Side-chain swaps in a minibinder against CutA

The target is the archaeal divalent-cation tolerance protein CutA.

Target sequence: MMEETDSLVQIMTTVDSLKKAEVLARRLVEERYAACSQVLGPIKSTYWWEGRVERAEEWLIIFKTLNSLVEKATLEIERRHPYKTPEIILSGPHEASEGYLKWIKQVLGSE

Starting binder sequence: SKRERLERDAFELLGRVIERGYNFEYFLSLILRRFREELGESEETERAIERLHERLQRVYDASQQ

This is the structural model for those sequences.
Amino acid sequence: MMEETDSLVQIMTTVDSLKKAEVLARRLVEERYAACSQVLGPIKSTYWWEGRVERAEEWLIIFKTLNSLVEKATLEIERRHPYKTPEIILSGPHEASEGYLKWIKQVLGSE
Amino acid sequence: SKRERLERDAFELLGRVIERGYNFEYFLSLILRRFREELGESEETERAIERLHERLQRVYDASQQ
Repeated sequence: MMEETDSLVQIMTTVDSLKKAEVLARRLVEERYAACSQVLGPIKSTYWWEGRVERAEEWLIIFKTLNSLVEKATLEIERRHPYKTPEIILSGPHEASEGYLKWIKQVLGSE
Repeated sequence: SKRERLERDAFELLGRVIERGYNFEYFLSLILRRFREELGESEETERAIERLHERLQRVYDASQQ
């Protein structure tokens, strides 16, 4: 029942190196907090800091997980995150193609 | 009820927060977000959130002594 109504949620976060991104992405998938992760980068980040517009190079990580797991995954991401104040953005619930959602549920429900 | 299920889930997750040393304030923000998302934004929901917050806080504080 809970699995039948479960849905796709994406969790997005950024880090300042490819190696850190790969470690975080791998760990969350290995421990089944997410069915898969994607690392995109380098990206150019532009942001306000201490009254100025700053620029930095970062890597974006996107985790695909289930709505029922999103709090557990988010807390684990924050705990492992190399930043003191990490950007962690939740997006969803989303509709997904039937086969993709089924696969996600199989991967995460096997635990 | 849906509210009662959400409350039970919140306390179960609080157990993991204490066990694994997760950020309590972030945990709280996630739970309150879930409540608003599932129950809607109303005065009734906000009162339930306030009561739940107090209960979660008391359990957490006790675990930290």

Nothing here is measured in an experiment: every structure and every effect on binding is a computational prediction.

The first design swaps the binder's arginine 20 to valine. In the starting binder, our parent sequence for now, Arg20 sits in helix 1 and forms a salt bridge with target Glu76. Is this variant predicted to be an improvement?

Result: No, it is a large step backward in predicted binding. The variant cannot be placed on the target with confidence. Valine is short and uncharged, so losing the salt bridge is the likely cause.

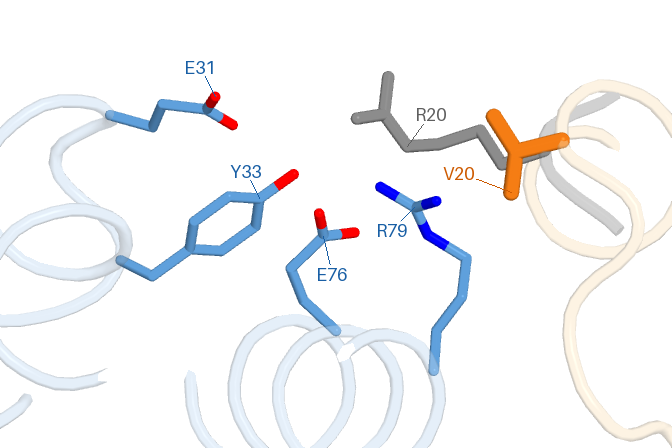
Arginine 20 to valine, overlaid on the parent's pose, with the old side chain gray, the new one orange and target Glu31, Tyr33, Glu76 and Arg79 blue. Dashes in these pictures mark polar contacts in a single prediction; the text counts only contacts that most of the models share.

In binder helix 2, Tyr26 rests against target Thr74 and Glu78. Would swapping tyrosine 26 to leucine be expected to mature affinity?

Result: Yes, predicted affinity rises greatly. Leu26 keeps both contacts and adds target Leu75, although binder Arg34 gives up a hydrogen bond to target Asn67. A compact hydrophobic side chain probably fits against this target helix better than a long aromatic one. This design becomes the parent sequence.

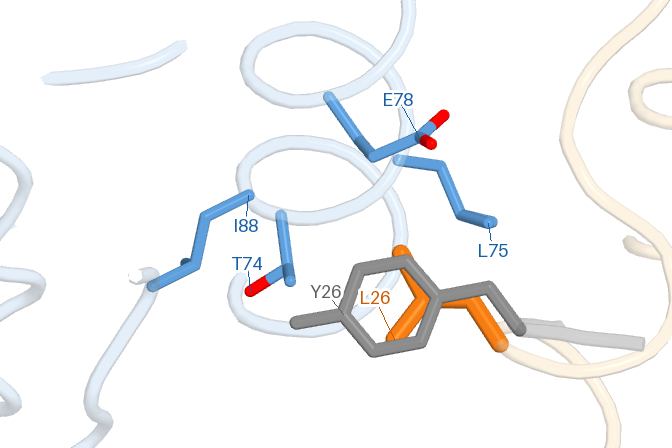
Tyrosine 26 to leucine, beside target Thr74, Leu75, Glu78 and Ile88.

Now take two binder swaps together, tyrosine 22 to tryptophan and phenylalanine 27 to arginine. Tyr22, in the loop, lies against target Leu75, Glu76 and Arg79 and hydrogen bonds to Glu76, while Phe27 in helix 2 only grazes Leu75. Does the pair reduce predicted affinity?

Result: Yes, sharply, and no reliable bound arrangement emerges. A charge placed beside hydrophobic Leu75 is a plausible cause, but this design alone cannot separate the two swaps.

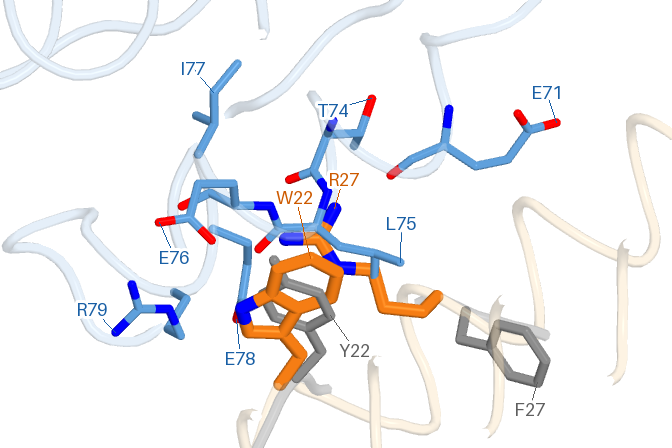
Tyrosine 22 to tryptophan and phenylalanine 27 to arginine, overlaid on the parent's pose near target Glu71, Leu75, Glu76 and Arg79.

Binder Leu30, in helix 2, nestles against target Glu71, Thr74 and Leu75. Does swapping leucine 30 to glutamine leave predicted binding unchanged?

Result: No, computed binding falls steeply, and the binder's placement becomes uncertain. Glutamine is similar in size, which suggests that the trouble is a polar amide in a site suited to hydrocarbon.

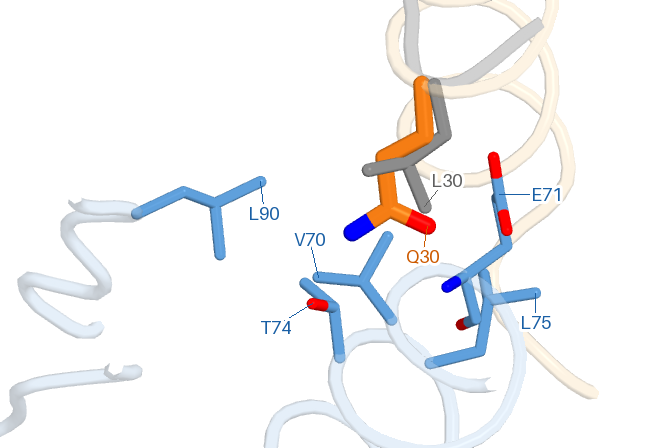
Leucine 30 to glutamine, overlaid on the parent's pose among target Val70, Glu71, Thr74, Leu75 and Leu90.

In the binder's loop, Asn23 touches target Glu78 and hydrogen bonds to it. If we swap asparagine 23 to aspartate, is the design expected to bind worse?

Result: Yes, it is predicted to be far worse, with no trustworthy model of the complex. Aspartate keeps the shape but trades a hydrogen bond donor for a negative charge, which probably repels Glu78.

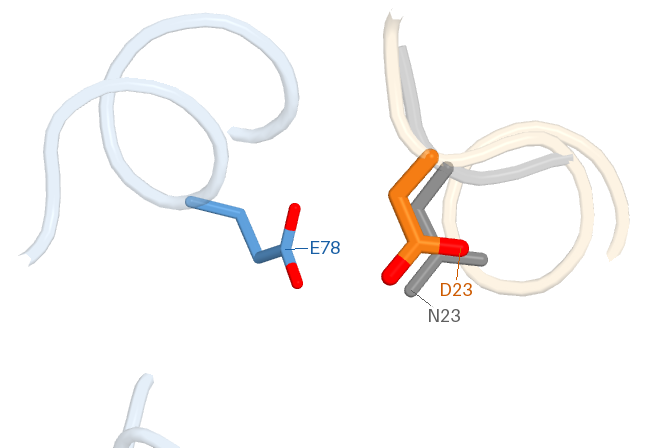
Asparagine 23 to aspartate, overlaid on the parent's pose beside target Glu78.

The next design swaps the binder's arginine 16 to glutamate and glutamate 37 to arginine. Arg16, in helix 1, hydrogen bonds to target Tyr33 and lies against target Lys72, which is also positive. Glu37, in helix 2, hydrogen bonds to target Asn67. Is this a stronger predicted binder than the parent sequence?

Result: Yes, it is computed to be stronger. Both hydrogen bonds go, but Glu16 forms a salt bridge with Lys72, while Arg37 just brushes target Gly92 and Pro93. Turning repulsion into attraction is a reasonable explanation, though neither swap is tested alone. Both join Leu26 in the new parent sequence.

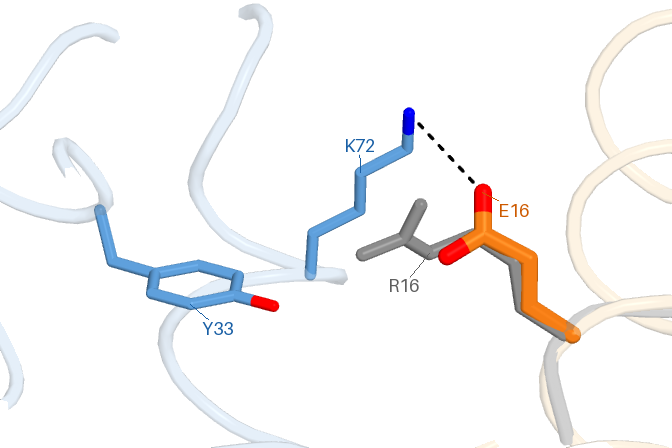
Arginine 16 to glutamate, with target Tyr33 and Lys72.

Return to binder Tyr22, which spans target Leu75, Glu76 and Arg79 and hydrogen bonds to Glu76. Is tyrosine 22 to aspartate a predicted improvement?

Result: No, it is a step backward. Asp22 gains a salt bridge with Arg79 but loses the ring's packing and the hydrogen bond. The new charge pair apparently cannot repay that loss.

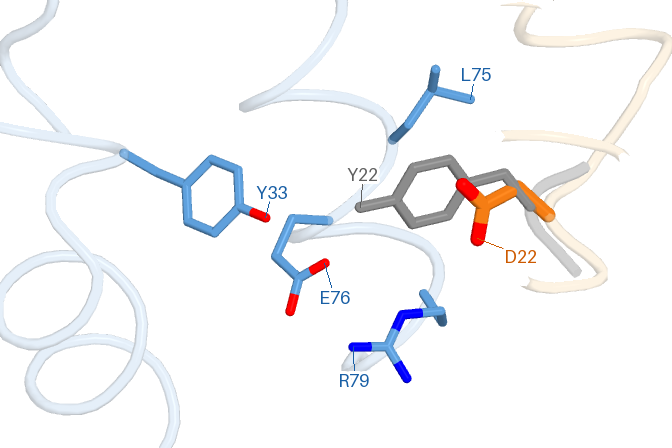
Tyrosine 22 to aspartate, with target Tyr33, Leu75, Glu76 and Arg79.

Val17, in binder helix 1, makes only glancing contact with target Leu75. Would valine 17 to tryptophan count as an affinity-maturing swap in the predictions?

Result: No, it severely erodes predicted affinity, and the binder finds no dependable position on the target. A light contact need not mean spare room, and the bulky ring may crowd the interface or the binder's own helices.

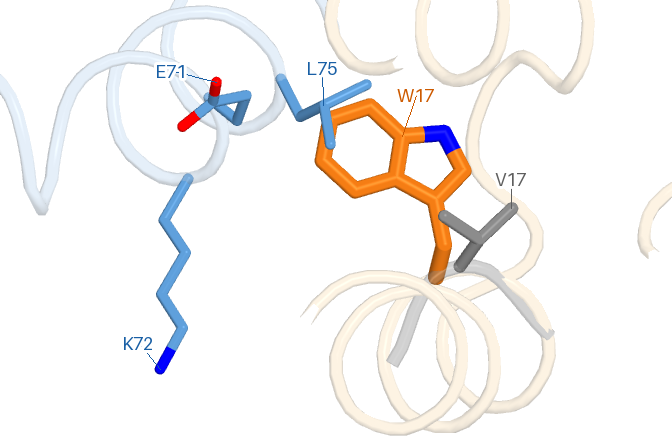
Valine 17 to tryptophan, overlaid on the parent's pose near target Glu71, Lys72 and Leu75.

Binder Leu26 sits against target Thr74, Leu75 and Glu78. Does leucine 26 to aspartate reduce the modelled affinity?

Result: Yes, by a wide margin. Asp26 keeps contact only with Glu78, bringing like charges together, and binder Asn23 loses its hydrogen bond and packing with that same glutamate. The swap seems both to remove hydrophobic contact and to unsettle the neighbouring loop.

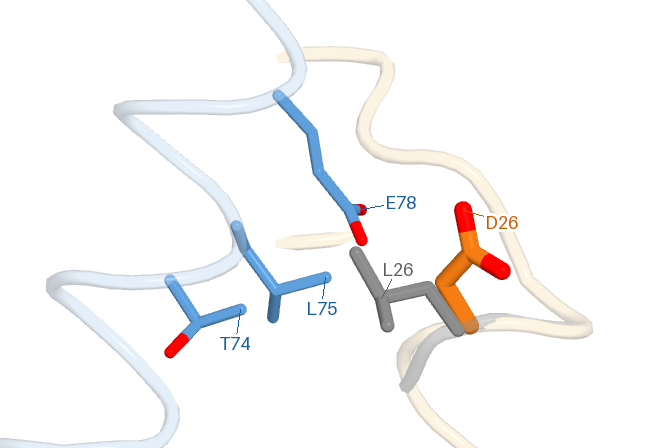
Leucine 26 to aspartate, with target Thr74, Leu75 and Glu78.

Consider leucine 13 to methionine together with arginine 33 to methionine. Leu13, in binder helix 1, contacts target Glu71, Lys72 and Leu75, and Arg33, in helix 2, leans on target Leu90. Do these swaps leave predicted binding unchanged?

Result: No, it goes down. Met13 keeps the same partners, but Met33 has no lasting target contact, and binder Leu26 loses target Thr74. Elsewhere, binder Tyr22 gains a hydrogen bond to target Tyr33, and binder Arg34 gains one to target Asn67 along with packing against Glu71. The losses appear to outweigh the gains, though neither swap can be singled out.

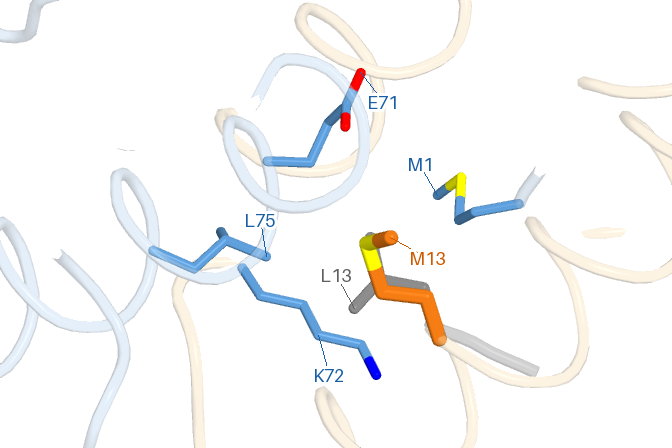
Leucine 13 to methionine, with target Met1, Glu71, Lys72 and Leu75.

Within binder helix 2, we swap phenylalanine 27 to leucine and leucine 30 to histidine. In the parent sequence both residues press against target Leu75, and Leu30 also meets Glu71 and Thr74. Is this design expected to bind worse?

Result: Yes, much worse by prediction, and its bound position is unclear. A polar residue at position 30 again accompanies a large loss, as glutamine does alone, but removing the ring at 27 may also contribute.

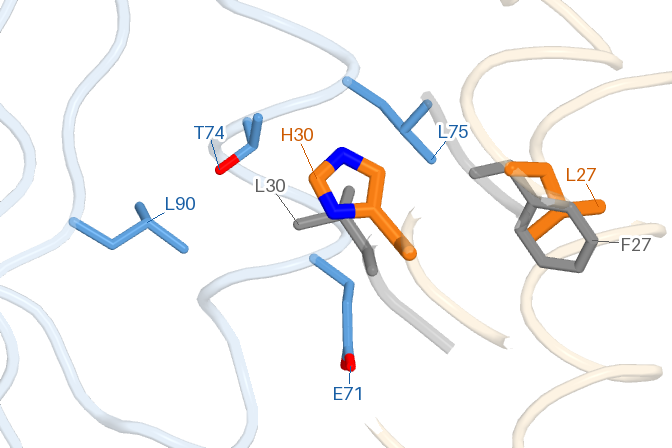
Leucine 30 to histidine and phenylalanine 27 to leucine, with target Glu71, Thr74, Leu75 and Leu90.

Another design pairs lysine 2 to proline with tyrosine 22 to tryptophan. Binder Lys2, at the start of helix 1, has no persistent target contact, while Tyr22 still covers target Leu75, Glu76 and Arg79. Is this a stronger predicted binder than the parent sequence?

Result: No, it is about equivalent, and the parent sequence stays. Pro2 makes no lasting contact either. Trp22 keeps tyrosine's contacts, including a hydrogen bond to Glu76, and also reaches target Tyr33 and Lys72, without a net gain for the design. Tryptophan thus seems tolerated, which points toward Arg27 as the problem in the earlier pair, although the parents differ.

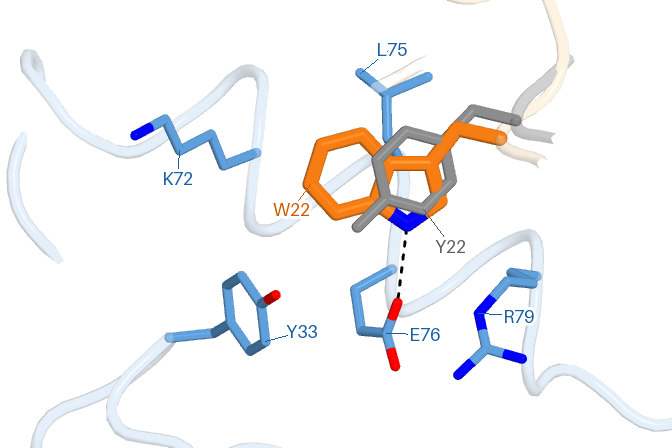
Tyrosine 22 to tryptophan, with target Tyr33, Lys72, Leu75, Glu76 and Arg79.

Look again at binder Leu13, set against target Glu71, Lys72 and Leu75. Is leucine 13 to phenylalanine an improvement in computed binding?

Result: No, it is a step backward. Phe13 touches the same residues, so the contacts do not explain the loss. The flat ring may simply fit less well.

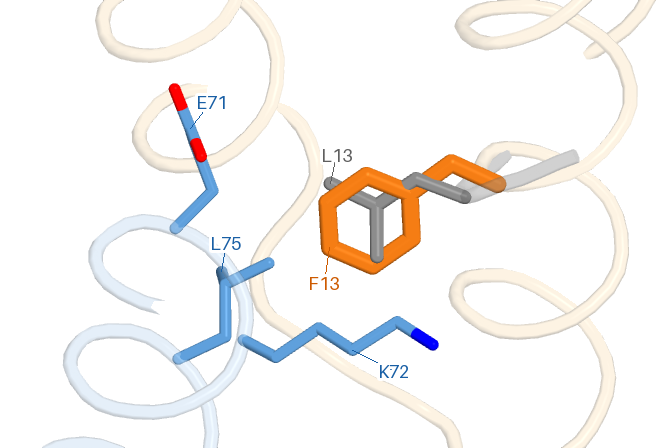
Leucine 13 to phenylalanine, with target Glu71, Lys72 and Leu75.

Now combine the binder swaps valine 17 to alanine and arginine 34 to lysine. Val17 skims target Leu75. Arg34, in helix 2, rests on target Asn67, hydrogen bonds to its backbone and forms a salt bridge with target Glu71. Would this pair be expected to mature affinity?

Result: No, predicted affinity erodes. Lys34 lies against Glu71 and keeps the salt bridge but loses Asn67, and Ala17 no longer holds a target contact. Binder Leu13 also loses Glu71, while binder Arg20 comes near the like charge of target Arg80. Lysine may lack the reach and branched tip to serve both partners, but the smaller residue at 17 could matter too.

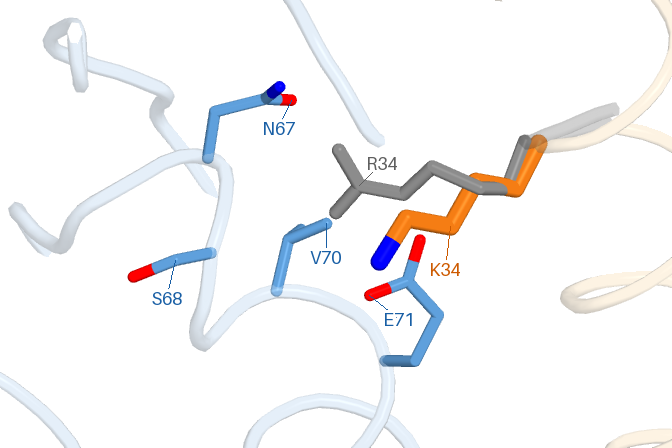
Arginine 34 to lysine, with target Asn67, Ser68, Val70 and Glu71.

Suppose leucine 13 to phenylalanine comes with arginine 33 to asparagine. Binder Leu13 meets target Glu71, Lys72 and Leu75, and binder Arg33 meets target Leu90. Is the design predicted to bind worse?

Result: Yes, worse. Phe13 keeps leucine's partners, Asn33 loses Leu90, and binder Leu26 loses target Thr74. Target Glu71 gains packing from binder Arg34 and a salt bridge from binder Arg37. Since Phe13 is already unfavorable alone, we cannot tell whether Asn33 adds a cost.

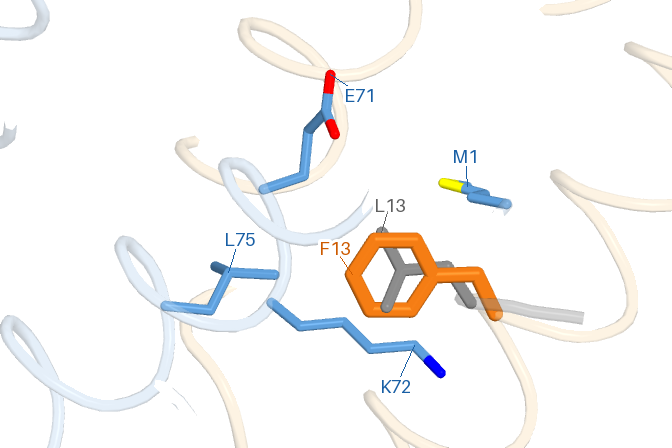
Leucine 13 to phenylalanine, with target Met1, Glu71, Lys72 and Leu75.

Take arginine 5 to histidine with arginine 34 to asparagine. Binder Arg5, in helix 1, has no stable contact with the target, whereas Arg34 links target Asn67 and Glu71. Does this pair leave modelled binding unchanged?

Result: No, it drops greatly. His5 only brushes target Met2, and Asn34 scarcely reaches Glu71. Losing both the salt bridge and the backbone hydrogen bond is the likeliest reason, though the swaps are not tested separately.

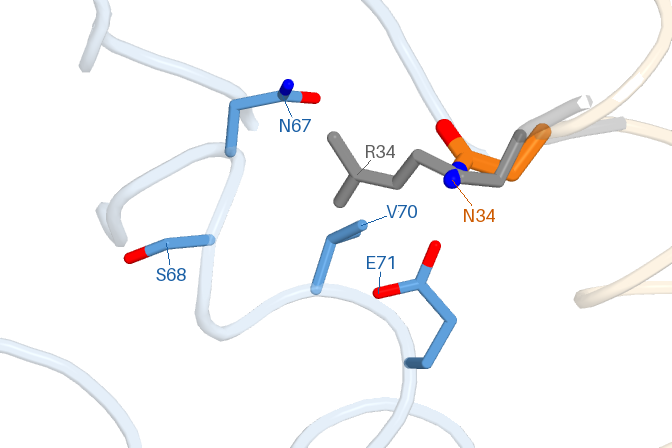
Arginine 34 to asparagine, with target Asn67, Ser68, Val70 and Glu71.

The best design overall carries tyrosine 26 to leucine, arginine 16 to glutamate and glutamate 37 to arginine. It is predicted to bind far better than the starting binder, and its interface is modelled with confidence.

Best binder sequence: SKRERLERDAFELLGEVIERGYNFELFLSLILRRFRRELGESEETERAIERLHERLQRVYDASQQ

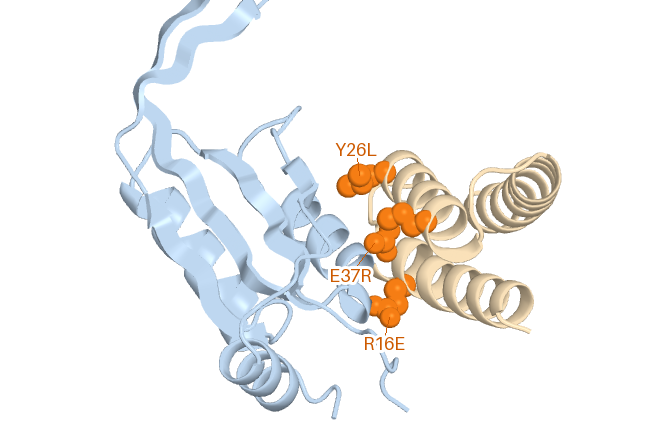
The whole final complex, with the target pale blue, the binder pale orange and the side chains that differ from the start as orange spheres.

So what does this target want from a binder? The predictions favor a hydrophobic cluster around target Leu75, built from binder Leu13, Leu26, Phe27 and Leu30, with a modest valine at 17. Size appears to matter, since leucine beats the aromatic residues tried at 13 and 26. Binder position 22 is where a large ring suits, either tyrosine or apparently tryptophan, each able to hydrogen bond to target Glu76.

Around that cluster, the predictions favor complementary polar groups on the binder: glutamate at 16 for target Lys72, asparagine at 23 for target Glu78, and arginine at 34 for target Glu71 and the Asn67 backbone. They also favor keeping binder Arg20, although its starting salt bridge is not among the best design's modelled contacts. The case for binder Arg33 against target Leu90 is less certain, as is any role for Arg37. What they disfavor in the binder is negative charge at 23 or 26 near target Glu78, polar side chains in the hydrophobic cluster, great bulk at 17, and giving up the ring at 22 for a salt bridge.